Biochemist: How does a binder grip a surface where acidic side chains lie beside greasy ones and small hydroxyls? That is the problem at this largely helical site on the antibiotic biosynthesis monooxygenase from Desulfomicrobium.

The target is MIISLIKIYPATGHAADIIDVFQSVKVLLASVPDCLHATVSIEGDENGAIFYLEKWRSREALDDHLRSSTYMMVLEALEFSCKNPEVSFFDGVEVGGLDVVEIARSVTASFS

The starting minibinder, 83 residues long, is MSESLREVEELAKEKLERLKKFLEENEASPEAYQTAADVAFEFFQALARLFPGVTKDELYAVQREFRKELRRIYQEGRRRKRQ

Modelled complex:
Amino acid sequence: MIISLIKIYPATGHAADIIDVFQSVKVLLASVPDCLHATVSIEGDENGAIFYLEKWRSREALDDHLRSSTYMMVLEALEFSCKNPEVSFFDGVEVGGLDVVEIARSVTASFS
Amino acid sequence: MSESLREVEELAKEKLERLKKFLEENEASPEAYQTAADVAFEFFQALARLFPGVTKDELYAVQREFRKELRRIYQEGRRRKRQ
Repeated sequence: MIISLIKIYPATGHAADIIDVFQSVKVLLASVPDCLHATVSIEGDENGAIFYLEKWRSREALDDHLRSSTYMMVLEALEFSCKNPEVSFFDGVEVGGLDVVEIARSVTASFS
Repeated sequence: MSESLREVEELAKEKLERLKKFLEENEASPEAYQTAADVAFEFFQALARLFPGVTKDELYAVQREFRKELRRIYQEGRRRKRQ
């Protein structure tokens, strides 16, 4: 599973432009089976950074997306950043859900 | 408002109407929406080159409203097909 994480620092007055682009990308990706998840979020103040996350089934699926016209829209959103956006790709395996928290907080509890 | 911005807005309105008809003719399929989005992207790239007197902020505002409306038309078409 590949995770794409983008952090954008919105130039003054451009947060709405960035969100609009990612909303359109998200709608386009809703019909792409190898895109497991796509979401945009904002830190909790008006000047907060914008985070855009994608989950991809495989590296090949991610690479096809990176070459696509849809990804040109992502690159357009990066132009609204007032400083260098942070773009990261991770290859990993989900290690668990809430059970990870429960195990870590328990010394003697028995979990399946 | 500049004469160039008014011309950009009129061209965008005309293009949006054509893409709306395209989506309707194609039953608002995801593939049709992808095509419409690609056409819209190329269209706004061309407008930026043809109207250098229009500011980036002005062009972005037109493009943002265009994207919102195209998305709304698509999503409405998807709901009707599911009914």

Structural biologist: The structures and effects on binding here are computed, so they are plausible guesses rather than measurements. Initially, the binder's second helix lies against target V27, L28, S69 and T70, while its third runs past target H14, D17, D20, S24 and E76.

Biochemist: What happens in the first trial, with R67→A in the binder's third helix?

Structural biologist: Predicted binding is weaker. R67 forms salt bridges with target D20 and E76, and with alanine the binder cannot be placed reliably. A methyl group presumably lacks both the reach and the charge to link those carboxylates. The starting design remains the running best.

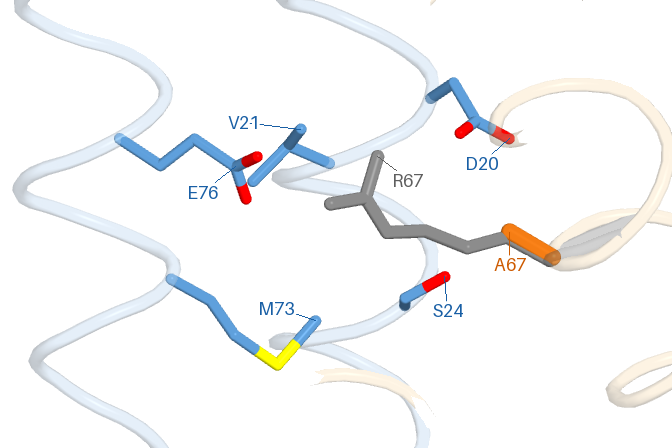
R67→A overlaid on the earlier pose near target D20 and E76, with the old side chain gray, the new one orange and target residues blue. Here and below, any dashes link polar atoms that lie close in one sampled model; the text follows the consensus of the predictions, so the two can differ.

Biochemist: And P30→R, in the second helix?

Structural biologist: Predicted binding is improved, making this the running best. Proline rests on target S31, whereas arginine lies against target L28 and V32 and hydrogen-bonds to T70 and the L28 backbone. Its length and hydrogen-bond donors probably anchor this end of the helix. Binder Y33 and Q34 gain hydrogen bonds to target S24 and the T70 backbone, respectively, although binder A37 leaves target L28 and binder F41 leaves target M72.

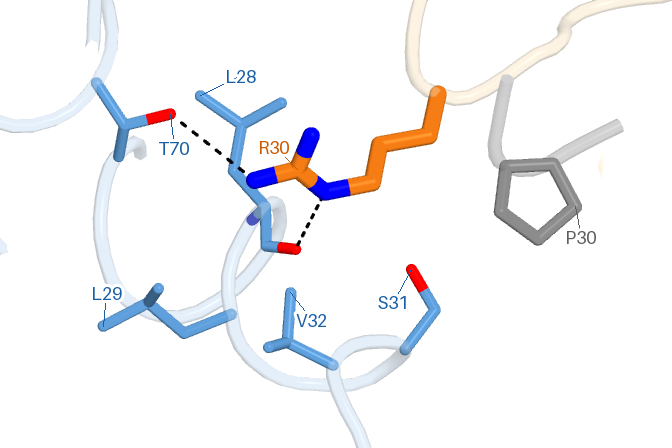
P30→R beside target L28, S31, V32 and T70.

Biochemist: What about E9→L in the first helix with A37→E in the second?

Structural biologist: The pair is expected to help, and both edits are carried forward. Glutamate keeps alanine's contact with target M73 and adds a hydrogen bond to target S24, though binder D38 and Q63 lose their bonds to target S69 and E76. Position 9 makes no lasting contact, so E37 is the likelier contributor, but its effect is not isolated.

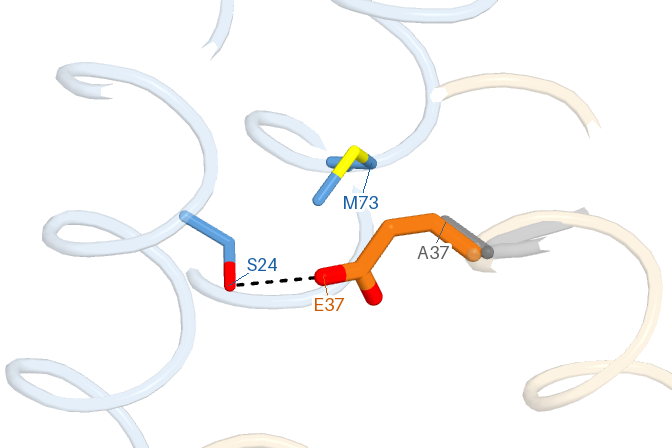
A37→E with target S24 and M73.

Biochemist: How do Y33→K and F41→I fare, both in the second helix?

Structural biologist: Predicted binding is greatly reduced, and neither is kept. Y33 covers target V27 and L28 while bonding to S24, and F41 rests against target E76. The variant has no dependable placement. Lysine may be a poor substitute for a ring on that greasy patch, but isoleucine could share the blame.

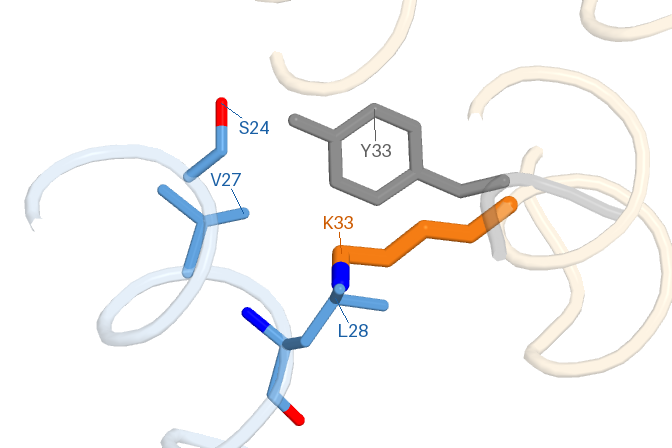
Y33→K overlaid on the earlier pose, with target S24, V27 and L28.

Biochemist: Suppose the third helix takes R67→E and R71→Y?

Structural biologist: The modelled interaction gets much weaker, so the running best stands. Both arginines pair with target D20; R67 also reaches target E76, and R71 hydrogen-bonds to target S24 and the D20 backbone. No convincing complex emerges afterwards. Glutamate probably repels the acids, and tyrosine cannot replace a salt bridge.

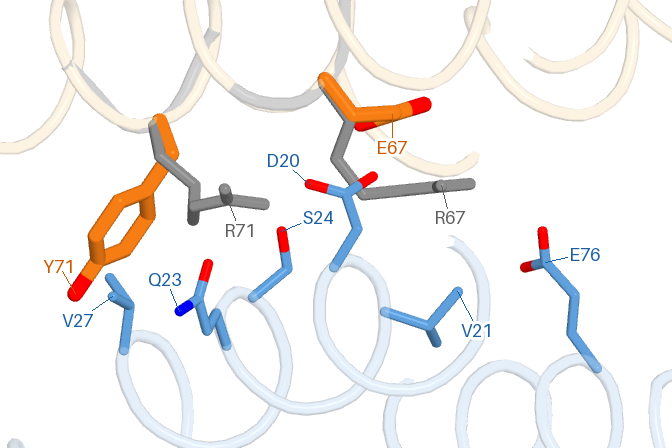
R67→E and R71→Y on the earlier pose, near target D20, S24 and E76.

Biochemist: What of R30→A in the second helix with Y60→F in the third?

Structural biologist: That variant underperforms badly in silico and is dropped. Alanine only grazes target S31, giving up arginine's bonds to target L28 and T70, and the hydrogen bonds that binder Y33 and Q34 gained alongside R30 disappear. Phenylalanine retains target F80 but loses tyrosine's contacts with H14 and D17. Either loss could matter.

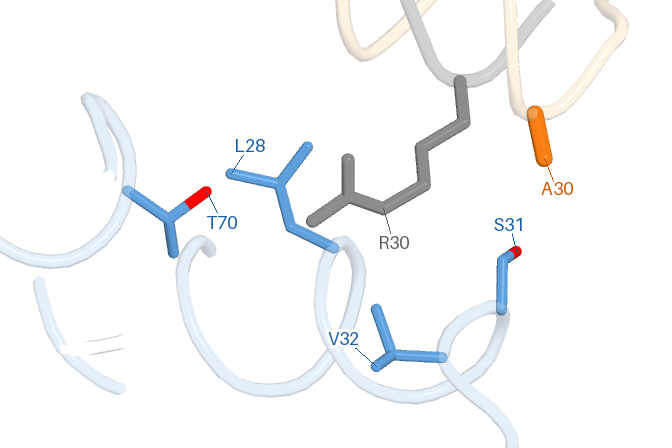
R30→A with target L28, S31, V32 and T70.

Biochemist: And R64→H alone, in the third helix?

Structural biologist: It is expected to hurt greatly, so arginine stays. R64 stretches along target A16, D17 and D20, forming a salt bridge with D17. With histidine, the binder's position becomes uncertain. A shorter, mostly neutral side chain probably cannot sustain that pairing.

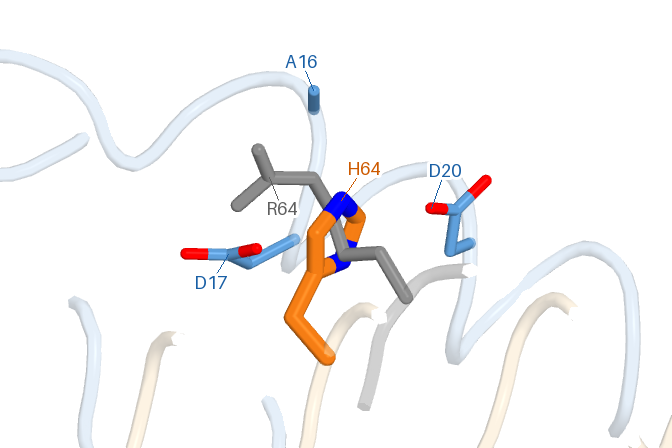
R64→H beside target A16, D17 and D20.

Biochemist: How does the trial combining E37→Q and R67→H turn out?

Structural biologist: Predicted binding is far weaker, and both are discarded. In the running best, E37 bonds to target S24, while R67 lies over target V21 and S24 and bridges D20 and E76. The variant finds no reliable pose. Losing that positive charge would fit the alanine and glutamate results at 67, though glutamine's share is unknown.

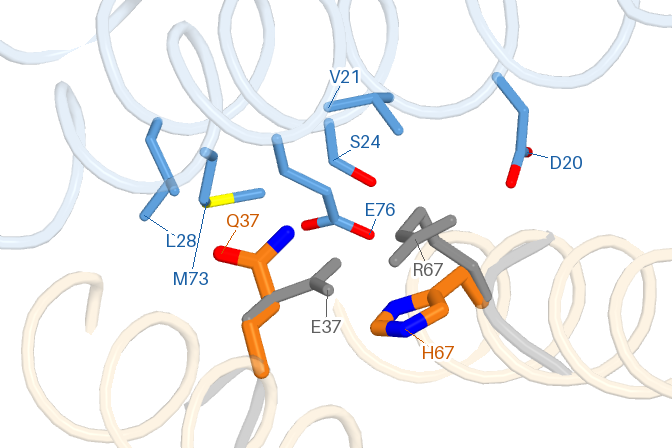
E37→Q and R67→H on the earlier pose, with target D20, S24, M73 and E76.

Biochemist: What does Y60→T do?

Structural biologist: It sharply reduces predicted binding, so tyrosine is retained. Its ring spans target H14, D17 and F80, and the threonine variant cannot be positioned with confidence. Threonine also has a hydroxyl, which suggests that this spot needs tyrosine's reach and broad surface.

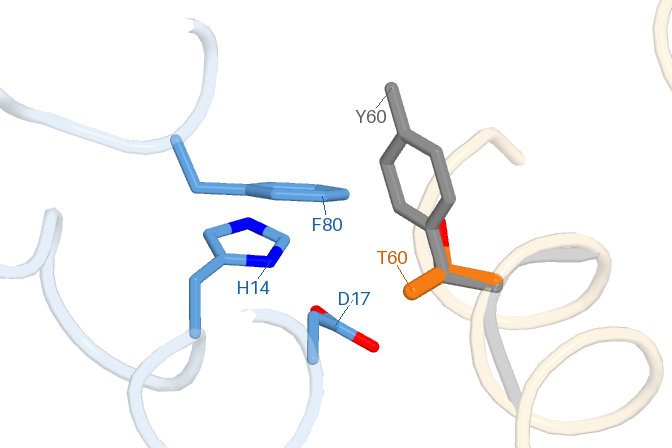
Y60→T overlaid on the earlier pose, near target H14, D17 and F80.

Biochemist: Take R30→P, Y33→F and E37→Q in the second helix, plus Q75→L in the third.

Structural biologist: Together they make the modelled interaction much weaker, and none is kept. Proline removes the side chain that bonds to target L28 and T70, phenylalanine lacks the hydroxyl for target S24, and glutamine alters another S24 partner. Q75 had rested on target V27. With no trustworthy new pose, lost hydrogen bonding is only a plausible explanation.

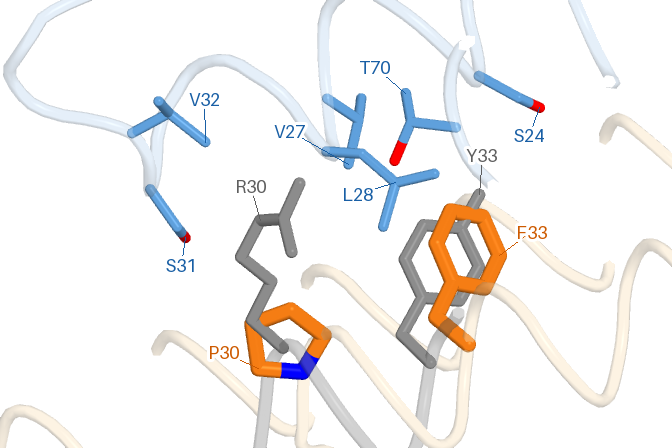
Y33→F and R30→P with target S24, V27, L28 and T70.

Biochemist: And R30→M, Q34→R, R71→H and Y74→L, across those same helices?

Structural biologist: This set heavily underperforms the running best in silico and is set aside. The binder sits differently, and none of the new residues holds a stable contact. Previously, R30 and Q34 bonded to target T70, R71 to target D20 and S24, and Y74 covered target V27. Removing so many anchors together may dislodge the helices.

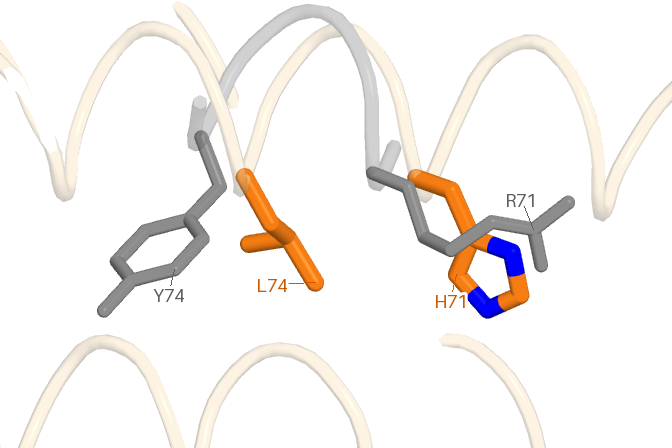
R71→H and Y74→L, with the old binder laid onto the new pose and no target residue close enough to draw.

Biochemist: What comes of Q63→R, in the third helix?

Structural biologist: Predicted binding is stronger, and this becomes the running best. Glutamine only brushes target D20 and E76, whereas arginine forms a salt bridge with E76. Binder R67 loses its bridge to target D20 and its contacts with V21 and S24, so the added charge pairing appears to outweigh some local rearrangement.

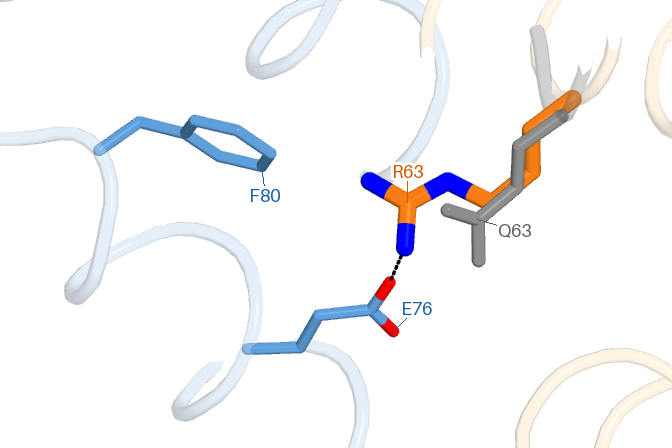
Q63→R with target E76 and F80.

Biochemist: And D57→N, earlier in that helix?

Structural biologist: Predicted binding is essentially unchanged, and aspartate stays. Either side chain merely skims target H14, so the charge at this edge seems to matter little.

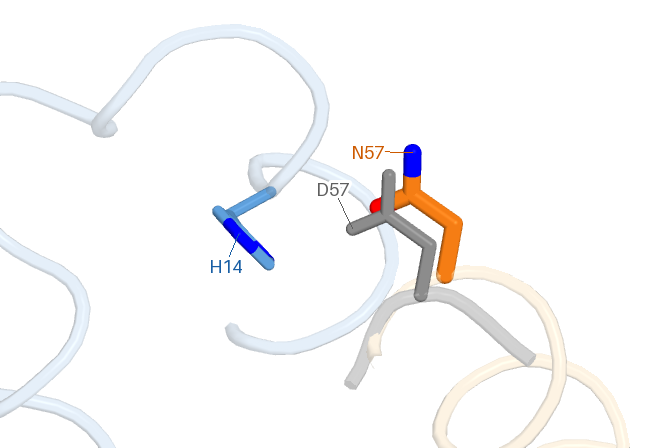
D57→N beside target H14.

Biochemist: What about S4→A and R18→L in the first helix, E27→N in a loop, and F41→R?

Structural biologist: The combination outperforms the running best in silico, and all four are carried forward. Only position 41 meets the target, where phenylalanine's packing against E76 gives way to light contact with M72, M73 and E76. Binder R67 regains target D20, V21 and S24, while binder Y60 loses target D17. Arginine may suit the acidic surroundings, but no single edit can take the credit.

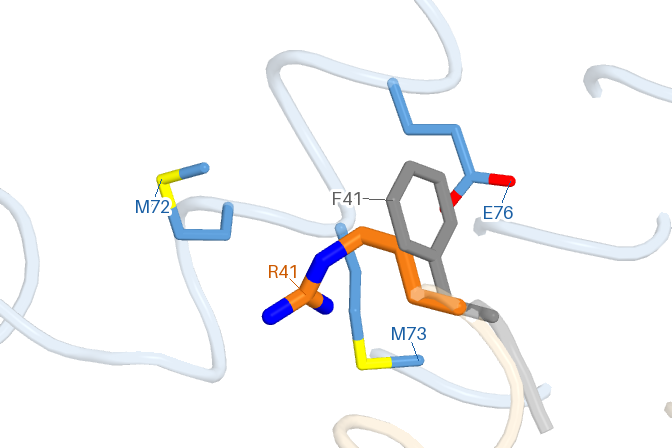
F41→R near target M72, M73 and E76.

Biochemist: How do R30→K, Y33→W, R64→L and R71→L do together?

Structural biologist: They are expected to hurt severely, and the running best is unaltered. No credible arrangement is found. Leucines cannot reproduce the salt bridges from R64 to target D17 and from R71 to target D20. Lysine and tryptophan retain charge and aromatic character, but may miss the original hydrogen bonds to target L28, T70 and S24.

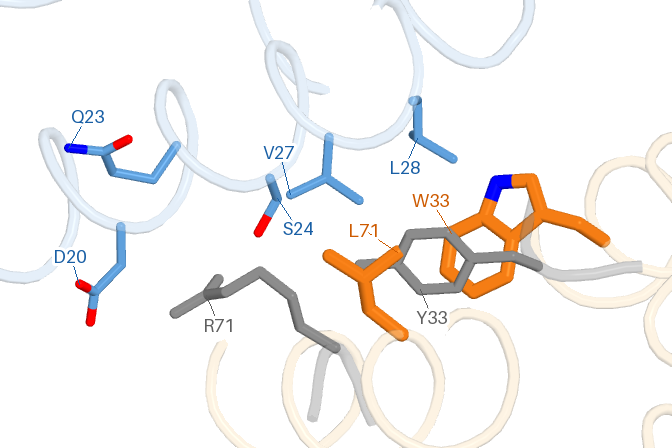
R71→L and Y33→W with target D20, S24, V27 and L28.

Biochemist: What does E31→K do, in the second helix?

Structural biologist: Predicted binding is much weaker, so glutamate remains. Neither residue touches the target consistently, and binder R67 merely loses its contact with target S24. The contacts do not explain so large an effect.

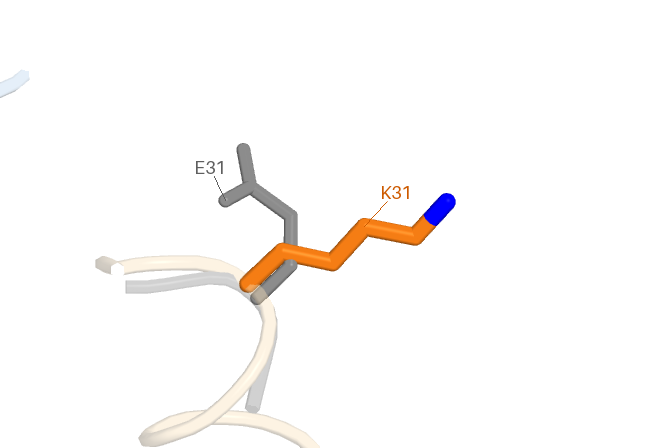
E31→K, with no target residue close enough to draw.

Biochemist: And K15→M in the first helix with V62→A in the third?

Structural biologist: The modelled interaction stays about as strong, and neither is adopted. Both positions lack persistent target contacts before and after, which fits that result.

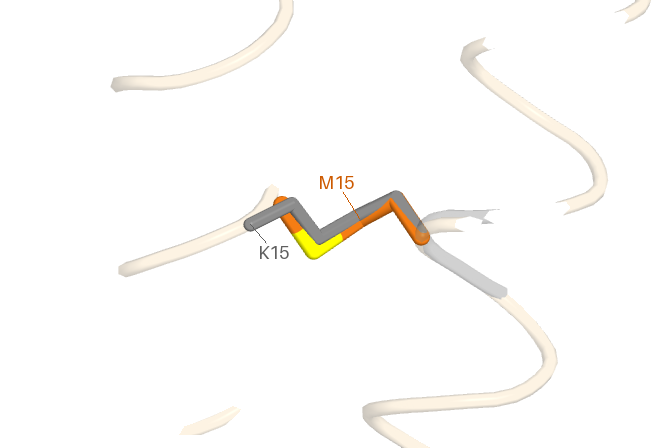
K15→M, with no target residue within drawing range.

Biochemist: What if V62→A comes with the loop edit A28→F?

Structural biologist: Predicted binding is again about level, and the running best holds. Even the bulky ring finds no regular partner on the target, and position 62 stays out of contact.

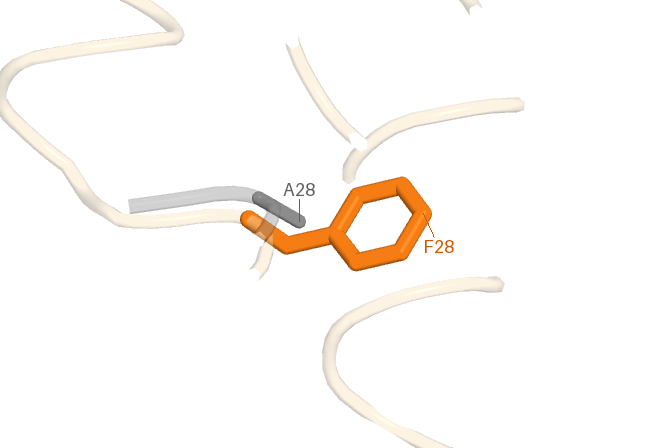
A28→F, with no target residue near enough to show.

Biochemist: Which design is best overall, then?

Structural biologist: The one carrying S4→A, E9→L, R18→L, E27→N, P30→R, A37→E, F41→R and Q63→R. Its predicted binding is far stronger than the starting design's, and its interface is modelled with confidence.

Its sequence is MSEALREVLELAKEKLELLKKFLEENNASREAYQTAEDVAREFFQALARLFPGVTKDELYAVRREFRKELRRIYQEGRRRKRQ

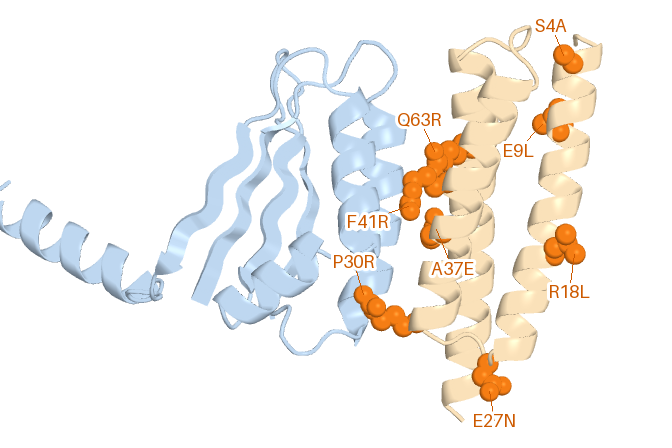
The whole final complex, with the target pale blue, the binder pale orange and side chains that differ from the start as orange spheres.

Biochemist: So what does this target want from a binder?

Structural biologist: The predictions favor long, positive side chains along the third helix, facing the target's acids: R63 for E76, R64 for D17, R67 for D20 and E76, and R71 for D20. Single edits support the arginines at 63, 64 and 67, while the evidence for 71 comes from combinations. They also favor tyrosine at binder position 60, spread over target H14 and F80.

On the second helix, they favor side chains that both pack and hydrogen-bond. Binder R30 reaches target T70 and the L28 backbone, binder Y33 covers target V27 and L28 while bonding to S24, and binder Q34 engages target T70. Binder E37 and R41 belong to favorable combinations, though E37 ultimately keeps only its packing against target M73.

They argue against shortening, neutralizing or reversing the interface arginines, and against putting a small residue at 60. Positions away from the interface often tolerate change, but lysine at 31 is one to avoid, even without a direct target contact.